Target, a helix-turn-helix domain-containing protein from Alistipes: MKPRSPKRVNNSLTSAVAWKLKQLRVAKGFSQEYVKENTGVNIQRSESSTTTVSLITLDILCKFYGTSLKEFFNELDIE

Starting antibody Fv, with VH and VL each numbered sequentially: VH: EVQLVESGGGLVQPGGSLRLSCAASGFTIKKSIMNWVRQAPGKGLEWVANIVPEEDYIYYVDSVRGRFTISRDNAKNSLYLQMNSLRAEDTAVYYCARFDYYGTFNKANQRFYWGQGTLVTVSS VL: DIQMTQSPSTLSASVGDRVTITCRASQSIFSNVAWYQQKPRKAPKLLIYKASNLESGVPSRFSGSGSGTEFTLTISSLQPDDFATYYCQQDFVKPYTFGGGTKVEIK

In silico complex, binder last:
Amino acid sequence: MKPRSPKRVNNSLTSAVAWKLKQLRVAKGFSQEYVKENTGVNIQRSESSTTTVSLITLDILCKFYGTSLKEFFNELDIE
Amino acid sequence: EVQLVESGGGLVQPGGSLRLSCAASGFTIKKSIMNWVRQAPGKGLEWVANIVPEEDYIYYVDSVRGRFTISRDNAKNSLYLQMNSLRAEDTAVYYCARFDYYGTFNKANQRFYWGQGTLVTVSS
Amino acid sequence: DIQMTQSPSTLSASVGDRVTITCRASQSIFSNVAWYQQKPRKAPKLLIYKASNLESGVPSRFSGSGSGTEFTLTISSLQPDDFATYYCQQDFVKPYTFGGGTKVEIK
């Protein structure tokens, strides 16, 4: 019986996503608690450099910040 | 019913002080981003200051930084603007405004909800 | 800070006219624009949010368009109740700045 696949990890991508999410929130002028209250997303965890964020969560947050997934990745600084 | 009622405006000499109050009802000010927006006579709207839930994030327009202090009292459900060292250019109607999302979960539907305003006149 | 440049500052029109007001942002704000109507001694009233969405209870003769840096409010057929001052506001990033306003006067 095959063991379950390990969780996918990419620390460079995770850090870049976390940083960009924080910059969007700060630019908008929102606290972490305000974002959590209005979206249900645990934003503290999403802004952690060690946490993988789902595409659905990113879509929710991007729309909440007035941008889009397309623009989010266009501006993301990754290799 | 959401209501915002401003008070505390009046006539003051240059260099003087006033404290504006905004009583909120129909929502909890503790959970809302609250703002002061002003409008000089015959002029446009100017955002002045905001305070974000948990009071860790306060922002002022540069022209009032160091002279105005925004605050709130969650127990009284009220917002305040302490205005010191007033200048003639601070003469305006001051609006209390709630910035929040409205209705069901429309995350793109941001809007300001406005009070009726209170007039501050700074004149010799 | 994002500057919002609104034009014209004053506009004269007759009942039934199509009225167009323009607002330009100093940088891309995507669709994060609200339009307000303000009558003398009254607080601003929301007309359009997110550039093109009509607020509930606002007449359908009002419409908004644009994205990026250029935005337009249109009144398709001006009515007597529509003479007022109109403001755009960006609500993308703090501080949430306003345009200078457009006073619409009936000829």
């Amino acid at each position: 019986m095959k063991p379950r696949s390990p969780k996918r990890v990419n620390n460079s991508l995770t850090s870049a996503v976390a940083w960009k999410l924080k910059q969007l929130r700060v630019a908008k002028g929102f606290s972490q608690e305000y974002v959590k209250e209005n979206t249900g997303v645990n934003i503290q965890r999403s802004e952690s450099s060690t946490t993988t964020v789902s595409l659905i969560t990113l879509d929710i947050l991007c729309k909440f910040y007035g941008t889009s997934l397309k623009e989010f990745f266009n501006e993301l600084d990754i290799e | 019913e959401v209501q915002l009622v401003e008070s505390g405006g009046g006539l003051v000499q240059p260099g003087g002080s006033l404290r504006l109050s905004c009583a909120a009802s129909g929502f909890t000010i503790k959970k809302s981003i609250m703002n002061w927006v002003r409008q000089a006579p015959g002029k446009g709207l100017e955002w002045v200051a905001n305070i974000v839930p948990e009071e860790d994030y306060i922002y002022y327009v540069d022209s009032v930084r160091g002279r105005f202090t925004i605050s709130r009292d969650n127990a009284k459900n009220s917002l305040y603007l302490q205005m010191n060292s007033l200048r003639a250019e601070d003469t305006a109607v001051y609006y209390c405004a709630r910035f929040d999302y409205y209705g069901t979960f429309n995350k793109a539907n941001q809007r300001f909800y406005w009070g009726q305003g209170t007039l501050v006149t700074v004149s010799s | 800070d994002i500057q919002m440049t609104q034009s014209p500052s004053t506009l004269s029109a007759s009942v039934g006219d199509r009225v167009t007001i323009t607002c330009r942002a100093s940088q891309s704000i995507f669709s994060n624009v609200a339009w307000y109507q303000q009558k003398p001694r009254k607080a601003p009233k929301l007309l359009i949010y997110k550039a093109s969405n009509l607020e509930s209870g606002v007449p359908s003769r009002f419409s908004g368009s644009g994205s990026g840096t250029e935005f337009t409010l249109t009144i398709s057929s001006l009515q007597p109740d529509d003479f007022a001052t109109y403001y755009c506001q960006q609500d993308f990033v703090k501080p949430y700045t306003f345009g200078g306003g457009t006073k619409v006067e009936i000829k």

All structures and binding effects here are computed estimates that experiments would still have to confirm.

## Design 1: Both CDR3 loops

What does VH K107W + VL V93M + VL K94W + VL Y96K do to the starting design?

Predicted affinity falls sharply. In the parent, VL Val93, Lys94 and Tyr96 hold target Ala27 to Gly29 through packing and hydrogen bonds, while VH Lys107 has no lasting contact. The variant cannot be placed reliably, so the cause is unclear. The changes are dropped.

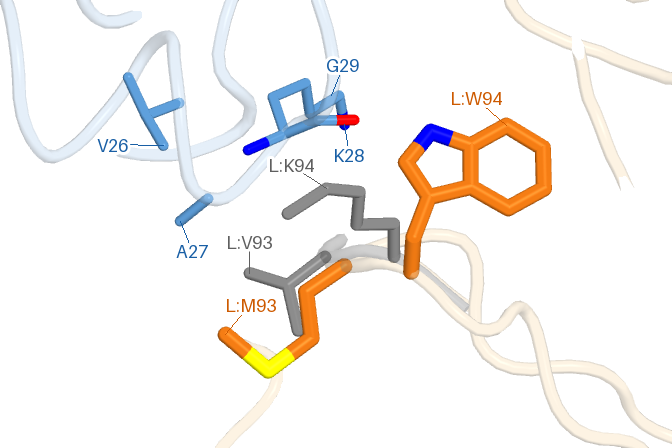
VL K94W + V93M are overlaid on the parent's pose beside target Val26 to Gly29, with old side chains gray, new ones orange and target residues blue. Only one of the repeated predictions is pictured each time, with dashes for its possible hydrogen bonds; the text counts only contacts that most of the models share.

## Design 2: Two VH tyrosines

How does VH Y57K + Y101Q fare?

Predicted affinity is much higher. VH Tyr57 hydrogen-bonds to target Arg25, whereas Lys57 has no steady partner. VH Gln101 keeps the tyrosine's contact with target Phe64, trades Asn38 for Phe30, and hydrogen-bonds through its backbone to target Tyr34. The pose shifts too, so the slimmer side chains may let the antibody settle better, though neither is tested alone. This becomes the parent.

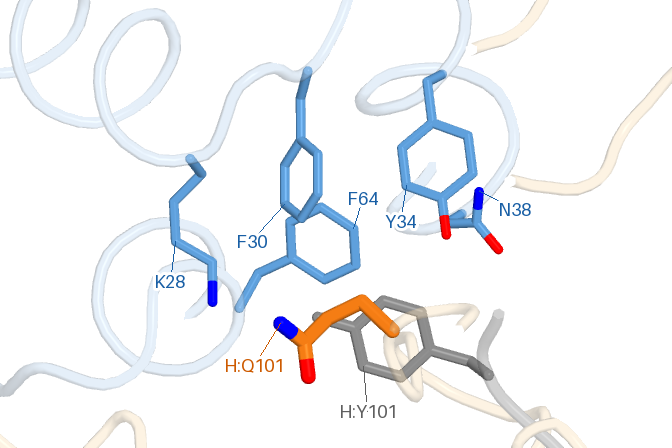
VH Y101Q is shown with target Phe30, Tyr34, Asn38 and Phe64.

## Design 3: Four loops

What follows from VH I33V + VH P53H + VH G103S + VL F30L?

The set is predicted to be very damaging and is discarded. In the parent, VH Ile33 and Pro53 rest against target Tyr34, VH Gly103 grazes target Phe64, and VL Phe30 lies on target Thr67, Glu71 and Glu75. Packing around Tyr34 may suffer, but no dependable pose confirms it.

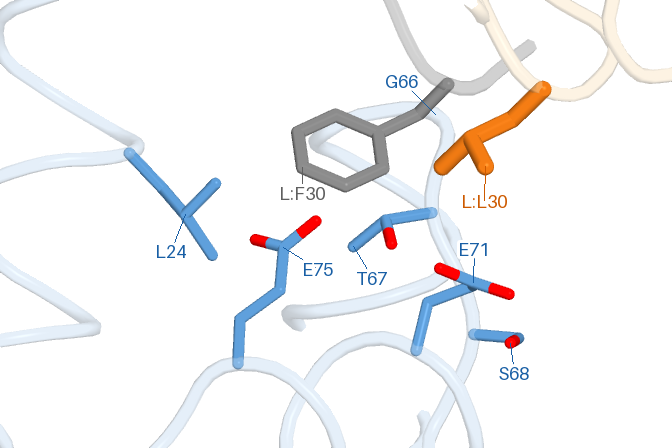
VL F30L appears near target Thr67, Glu71 and Glu75.

## Design 4: CDR-H2 and CDR-L3

What is the effect of VH E55D + VH Y59N + VL K94I + VL Y96F?

Predicted affinity rises. Three glancing contacts become hydrogen bonds: VH Asp55 to target Ser31, VH Asn59 to the backbone of target Gly29, and VL Ile94 to target Ala27, backbone to backbone. VL Phe96, lacking the hydroxyl, loses its bond to target Lys28. Short polar side chains plausibly suit this target loop, where glycine leaves the backbone accessible. All four changes carry forward.

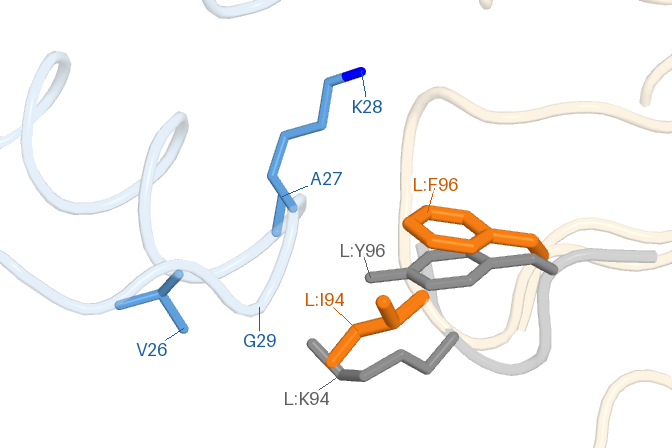
VL K94I + Y96F are drawn with target Val26 to Gly29.

## Design 5: VH positions 52 and 101

Does VH V52L + Q101F alter the prediction?

The pair is predicted to be tolerated, without gain. VH Leu52 extends valine's packing on target Tyr34 to Phe30 and Ser31. VH Phe101, however, loses glutamine's contacts, including a hydrogen bond to the backbone of target Phe64. The effects may cancel, and the parent stays.

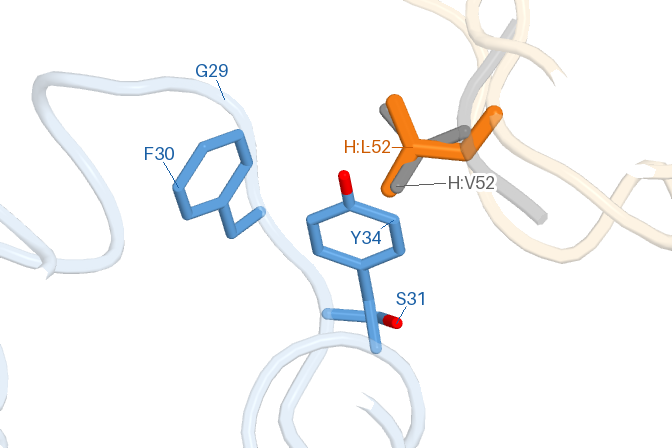
VH V52L is shown beside target Phe30, Ser31 and Tyr34.

## Design 6: VH positions 54 and 59

What happens with VH E54I + N59V?

The pair is expected to reduce affinity greatly and is not kept. VH Ile54 removes a negative charge near target Glu37, seemingly a benefit, but loses contact with target Tyr34. VH Val59 cannot reproduce asparagine's hydrogen bond to target Gly29. Either loss could be responsible.

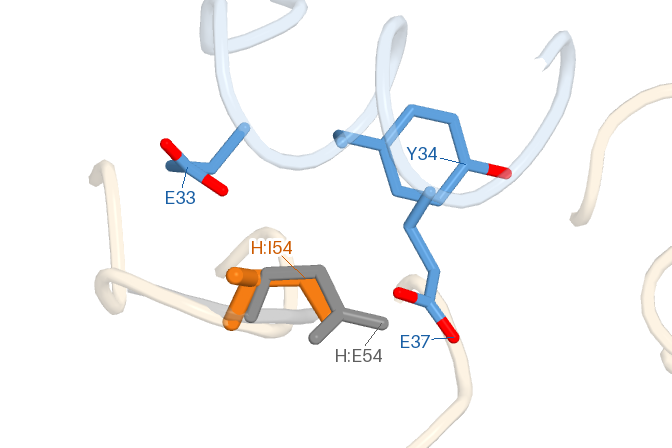
VH E54I appears with target Glu33, Tyr34 and Glu37.

## Design 7: Three loops

Where does VH D55E + VL F30K + VL F92W lead?

Predicted affinity is about the same, so the parent remains. VL Lys30 exchanges packing on target Thr67 for a salt bridge with Glu75, and VL Trp92 makes fuller contact than phenylalanine, resting on target Leu24 and Thr67. VH Glu55 loses the bond to target Ser31, perhaps offsetting these additions.

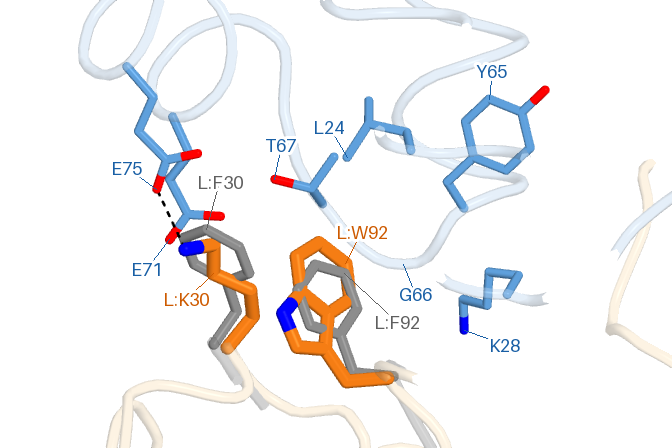
VL F92W + F30K are shown with target Leu24, Thr67, Glu71 and Glu75.

## Design 8: Two phenylalanines

How does VH F105L + VL F30Y compare with the parent?

The pair is predicted to be harmless but no better, and is left behind. VH Leu105 touches target Thr39 as well as Asn38, and VL Tyr30 adds a hydrogen bond to target Glu75. Such a bond may earn little where water competes for it.

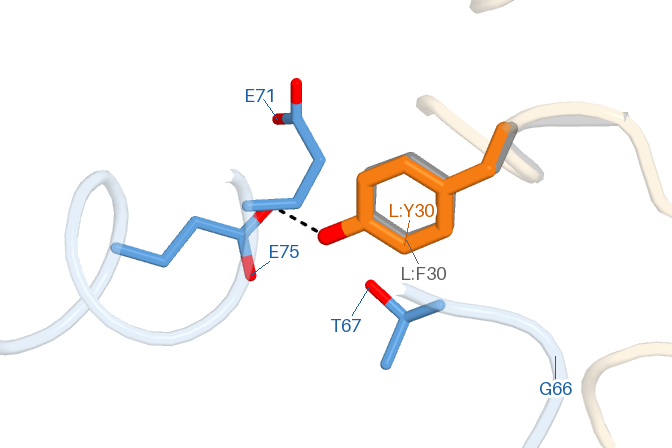
VL F30Y is drawn beside target Thr67, Glu71 and Glu75.

## Design 9: Two changes per chain

What comes of VH V52N + VH G103D + VL F30L + VL I94Y?

Predicted affinity is far lower. VH Asn52 leaves target Tyr34 for Gly29, and VL Tyr94 bonds to target Lys28 instead of Ala27. VH Asp103 brings a charge against target Phe64, while VL Leu30 keeps the old contacts. The pose shifts and VH Asp55 loses its hydrogen bond. Polar groups may be poor partners for these target aromatics. The parent is retained.

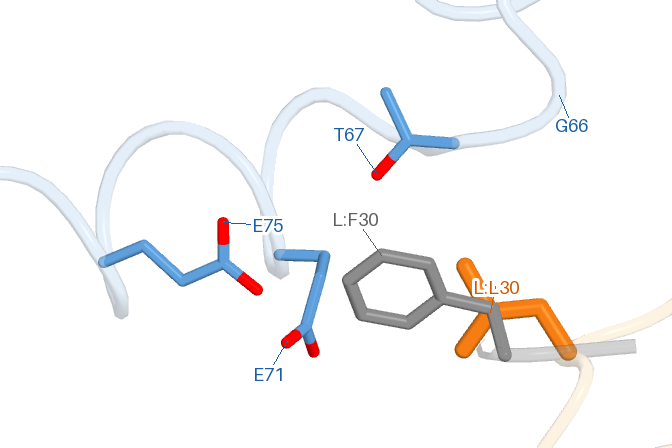
VL F30L is shown with target Gly66, Thr67, Glu71 and Glu75.

## Design 10: Within CDR-H3

What does VH G103S + F105L bring?

Predicted affinity holds roughly steady. Unlike glycine, VH Ser103 hydrogen-bonds to the backbone of target Asn38 and sits firmly against Phe64. VH Leu105 again adds target Thr39. The contacts do not explain the lack of gain, and neither change is kept.

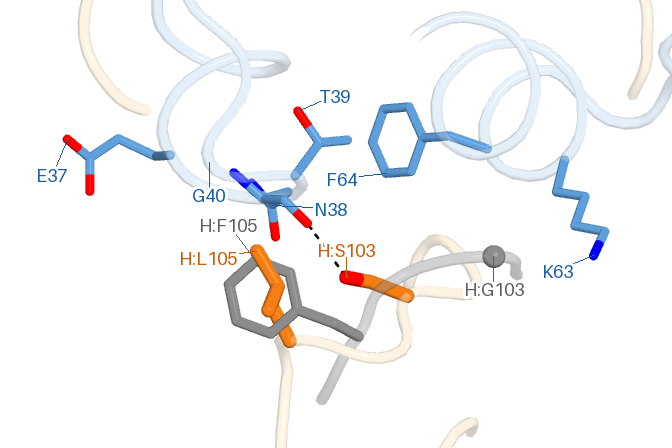
VH G103S + F105L appear near target Asn38, Thr39 and Phe64.

## Design 11: Aliphatic side chains

How does VH V52I + VH T104L + VL F30I turn out?

The set is expected to enhance affinity. VH Ile52 stays on target Tyr34, and VL Ile30 on target Thr67 and Glu71. Where VH Thr104 only brushes target Asn38, Leu104 reaches target Ile60. This hydrophobic pairing is a plausible contributor, but it is not isolated, and VH Lys57 also gains a hydrogen bond to target Gly29. This design becomes the parent.

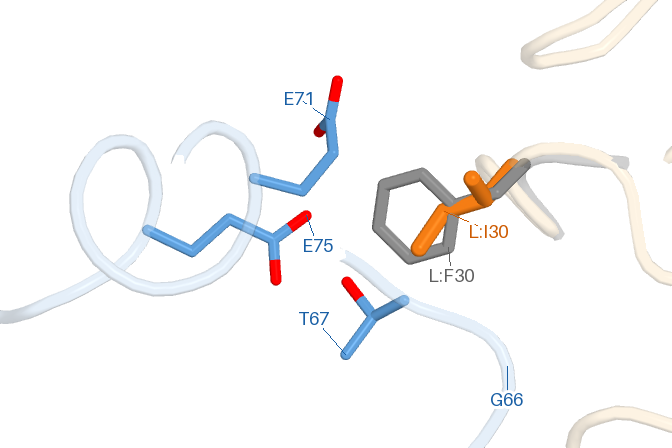
VL F30I is shown beside target Thr67 and Glu71.

## Design 12: Around the target loop

What results from VH D55Q + VH N59R + VL I94V + VL F96W?

Predicted affinity falls steeply, and the parent stands. The longer VH Gln55 and Arg59 lose the hydrogen bonds to target Ser31 and Gly29. VL Trp96 loses contact with target Lys28, although VL Val94 preserves its backbone bond. The larger side chains probably fit this loop poorly.

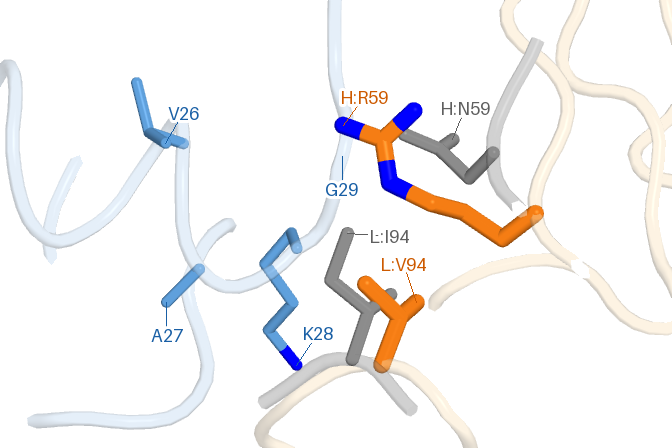
VL I94V + VH N59R are drawn with target Val26 to Gly29.

## Design 13: CDR-H2 and two VL phenylalanines

What about VH I52Y + VH E54T + VL F92L + VL F96L?

These changes are predicted to be very harmful and are dropped. The parent's VH Ile52 and Glu54 both meet target Tyr34, VL Phe96 lies against target Lys28, and VL Phe92 makes only light contact. Tyrosine may crowd VH position 52, but without a trustworthy pose that is conjecture.

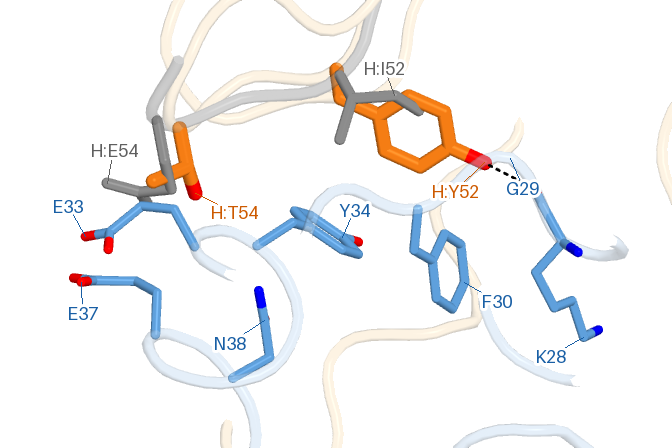
VH I52Y + E54T appear with target Phe30, Glu33, Tyr34 and Glu37.

## Design 14: Three VH sites and CDR-L1

How does the parent respond to VH I52W + VH Q101L + VH L104D + VL N32Q?

Predicted affinity is much lower, so nothing carries forward. The changes replace VH Gln101 and VL Asn32, which hydrogen-bond to the target backbone at Phe64 and Gly66. They also enlarge the partner of target Tyr34 and give the partner of target Ile60 a charge. Any could hurt, and the variant's pose is too uncertain to tell.

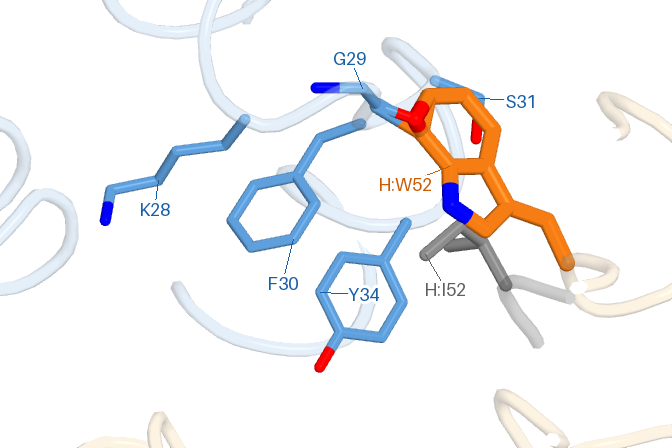
VH I52W is shown near target Phe30, Ser31 and Tyr34.

## Design 15: VL alone

What does VL N32K + F92L + I94L do?

It is expected to reduce affinity substantially and is discarded. VL Lys32 loses asparagine's hydrogen bond to target Gly66 and puts a positive charge near target Lys28. VL Leu92 remains marginal and VL Leu94 keeps its backbone bond, making Lys32 the likeliest, though unproven, cause.

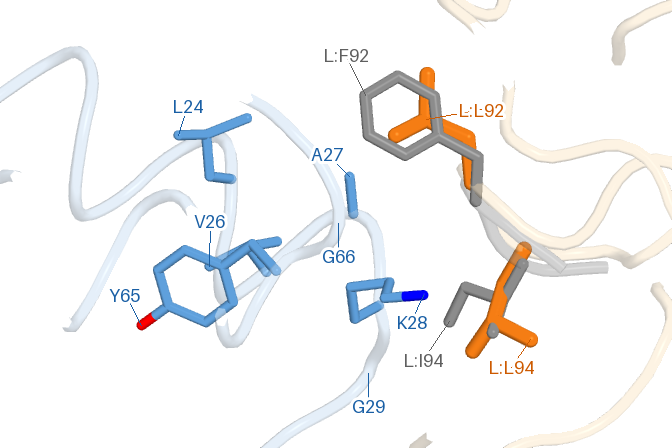
VL I94L + F92L are drawn with target Ala27, Lys28, Gly29 and Tyr65.

## What the predictions favor

Design 11 is the best overall, with much higher predicted affinity than the start. It carries VH V52I + E55D + Y57K + Y59N + Y101Q + T104L and VL F30I + K94I + Y96F.

Final sequence: VH: EVQLVESGGGLVQPGGSLRLSCAASGFTIKKSIMNWVRQAPGKGLEWVANIIPEDDKINYVDSVRGRFTISRDNAKNSLYLQMNSLRAEDTAVYYCARFDQYGLFNKANQRFYWGQGTLVTVSS VL: DIQMTQSPSTLSASVGDRVTITCRASQSIISNVAWYQQKPRKAPKLLIYKASNLESGVPSRFSGSGSGTEFTLTISSLQPDDFATYYCQQDFVIPFTFGGGTKVEIK

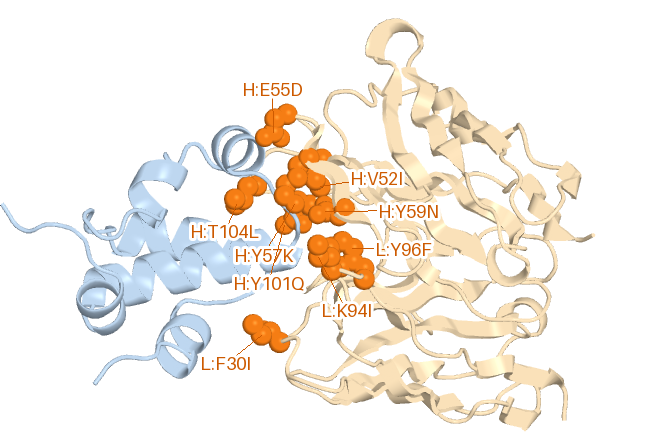
The final complex shows the target in pale blue and the binder in pale orange, with changed side chains as orange spheres.

The predictions favor short polar side chains along the target's loops: VH Asn59 at target Gly29, VL Asn32 at target Gly66, and VH Asp55 at target Ser31, though losing that last bond is tolerated in one combination. The backbones of VL Asp91 and Ile94 hold target Lys28 and Ala27.

Against target Phe30, Tyr34, Ile60 and Phe64, they favor moderately sized nonpolar residues at VH 33, 52, 53 and 104, alongside VH Gln101, which both packs and hydrogen-bonds. VH Glu54 appears worth keeping despite nearby target Glu37. VL position 30 is more permissive, accepting isoleucine, phenylalanine, tyrosine or lysine.

The predictions argue against aromatics or asparagine at VH 52, valine or arginine at VH 59, aspartate at VH 103 or 104, and longer side chains at VL 32, especially a positive one beside target Lys28. Each warning comes from combined changes, and extra contacts alone do not guarantee higher predicted affinity.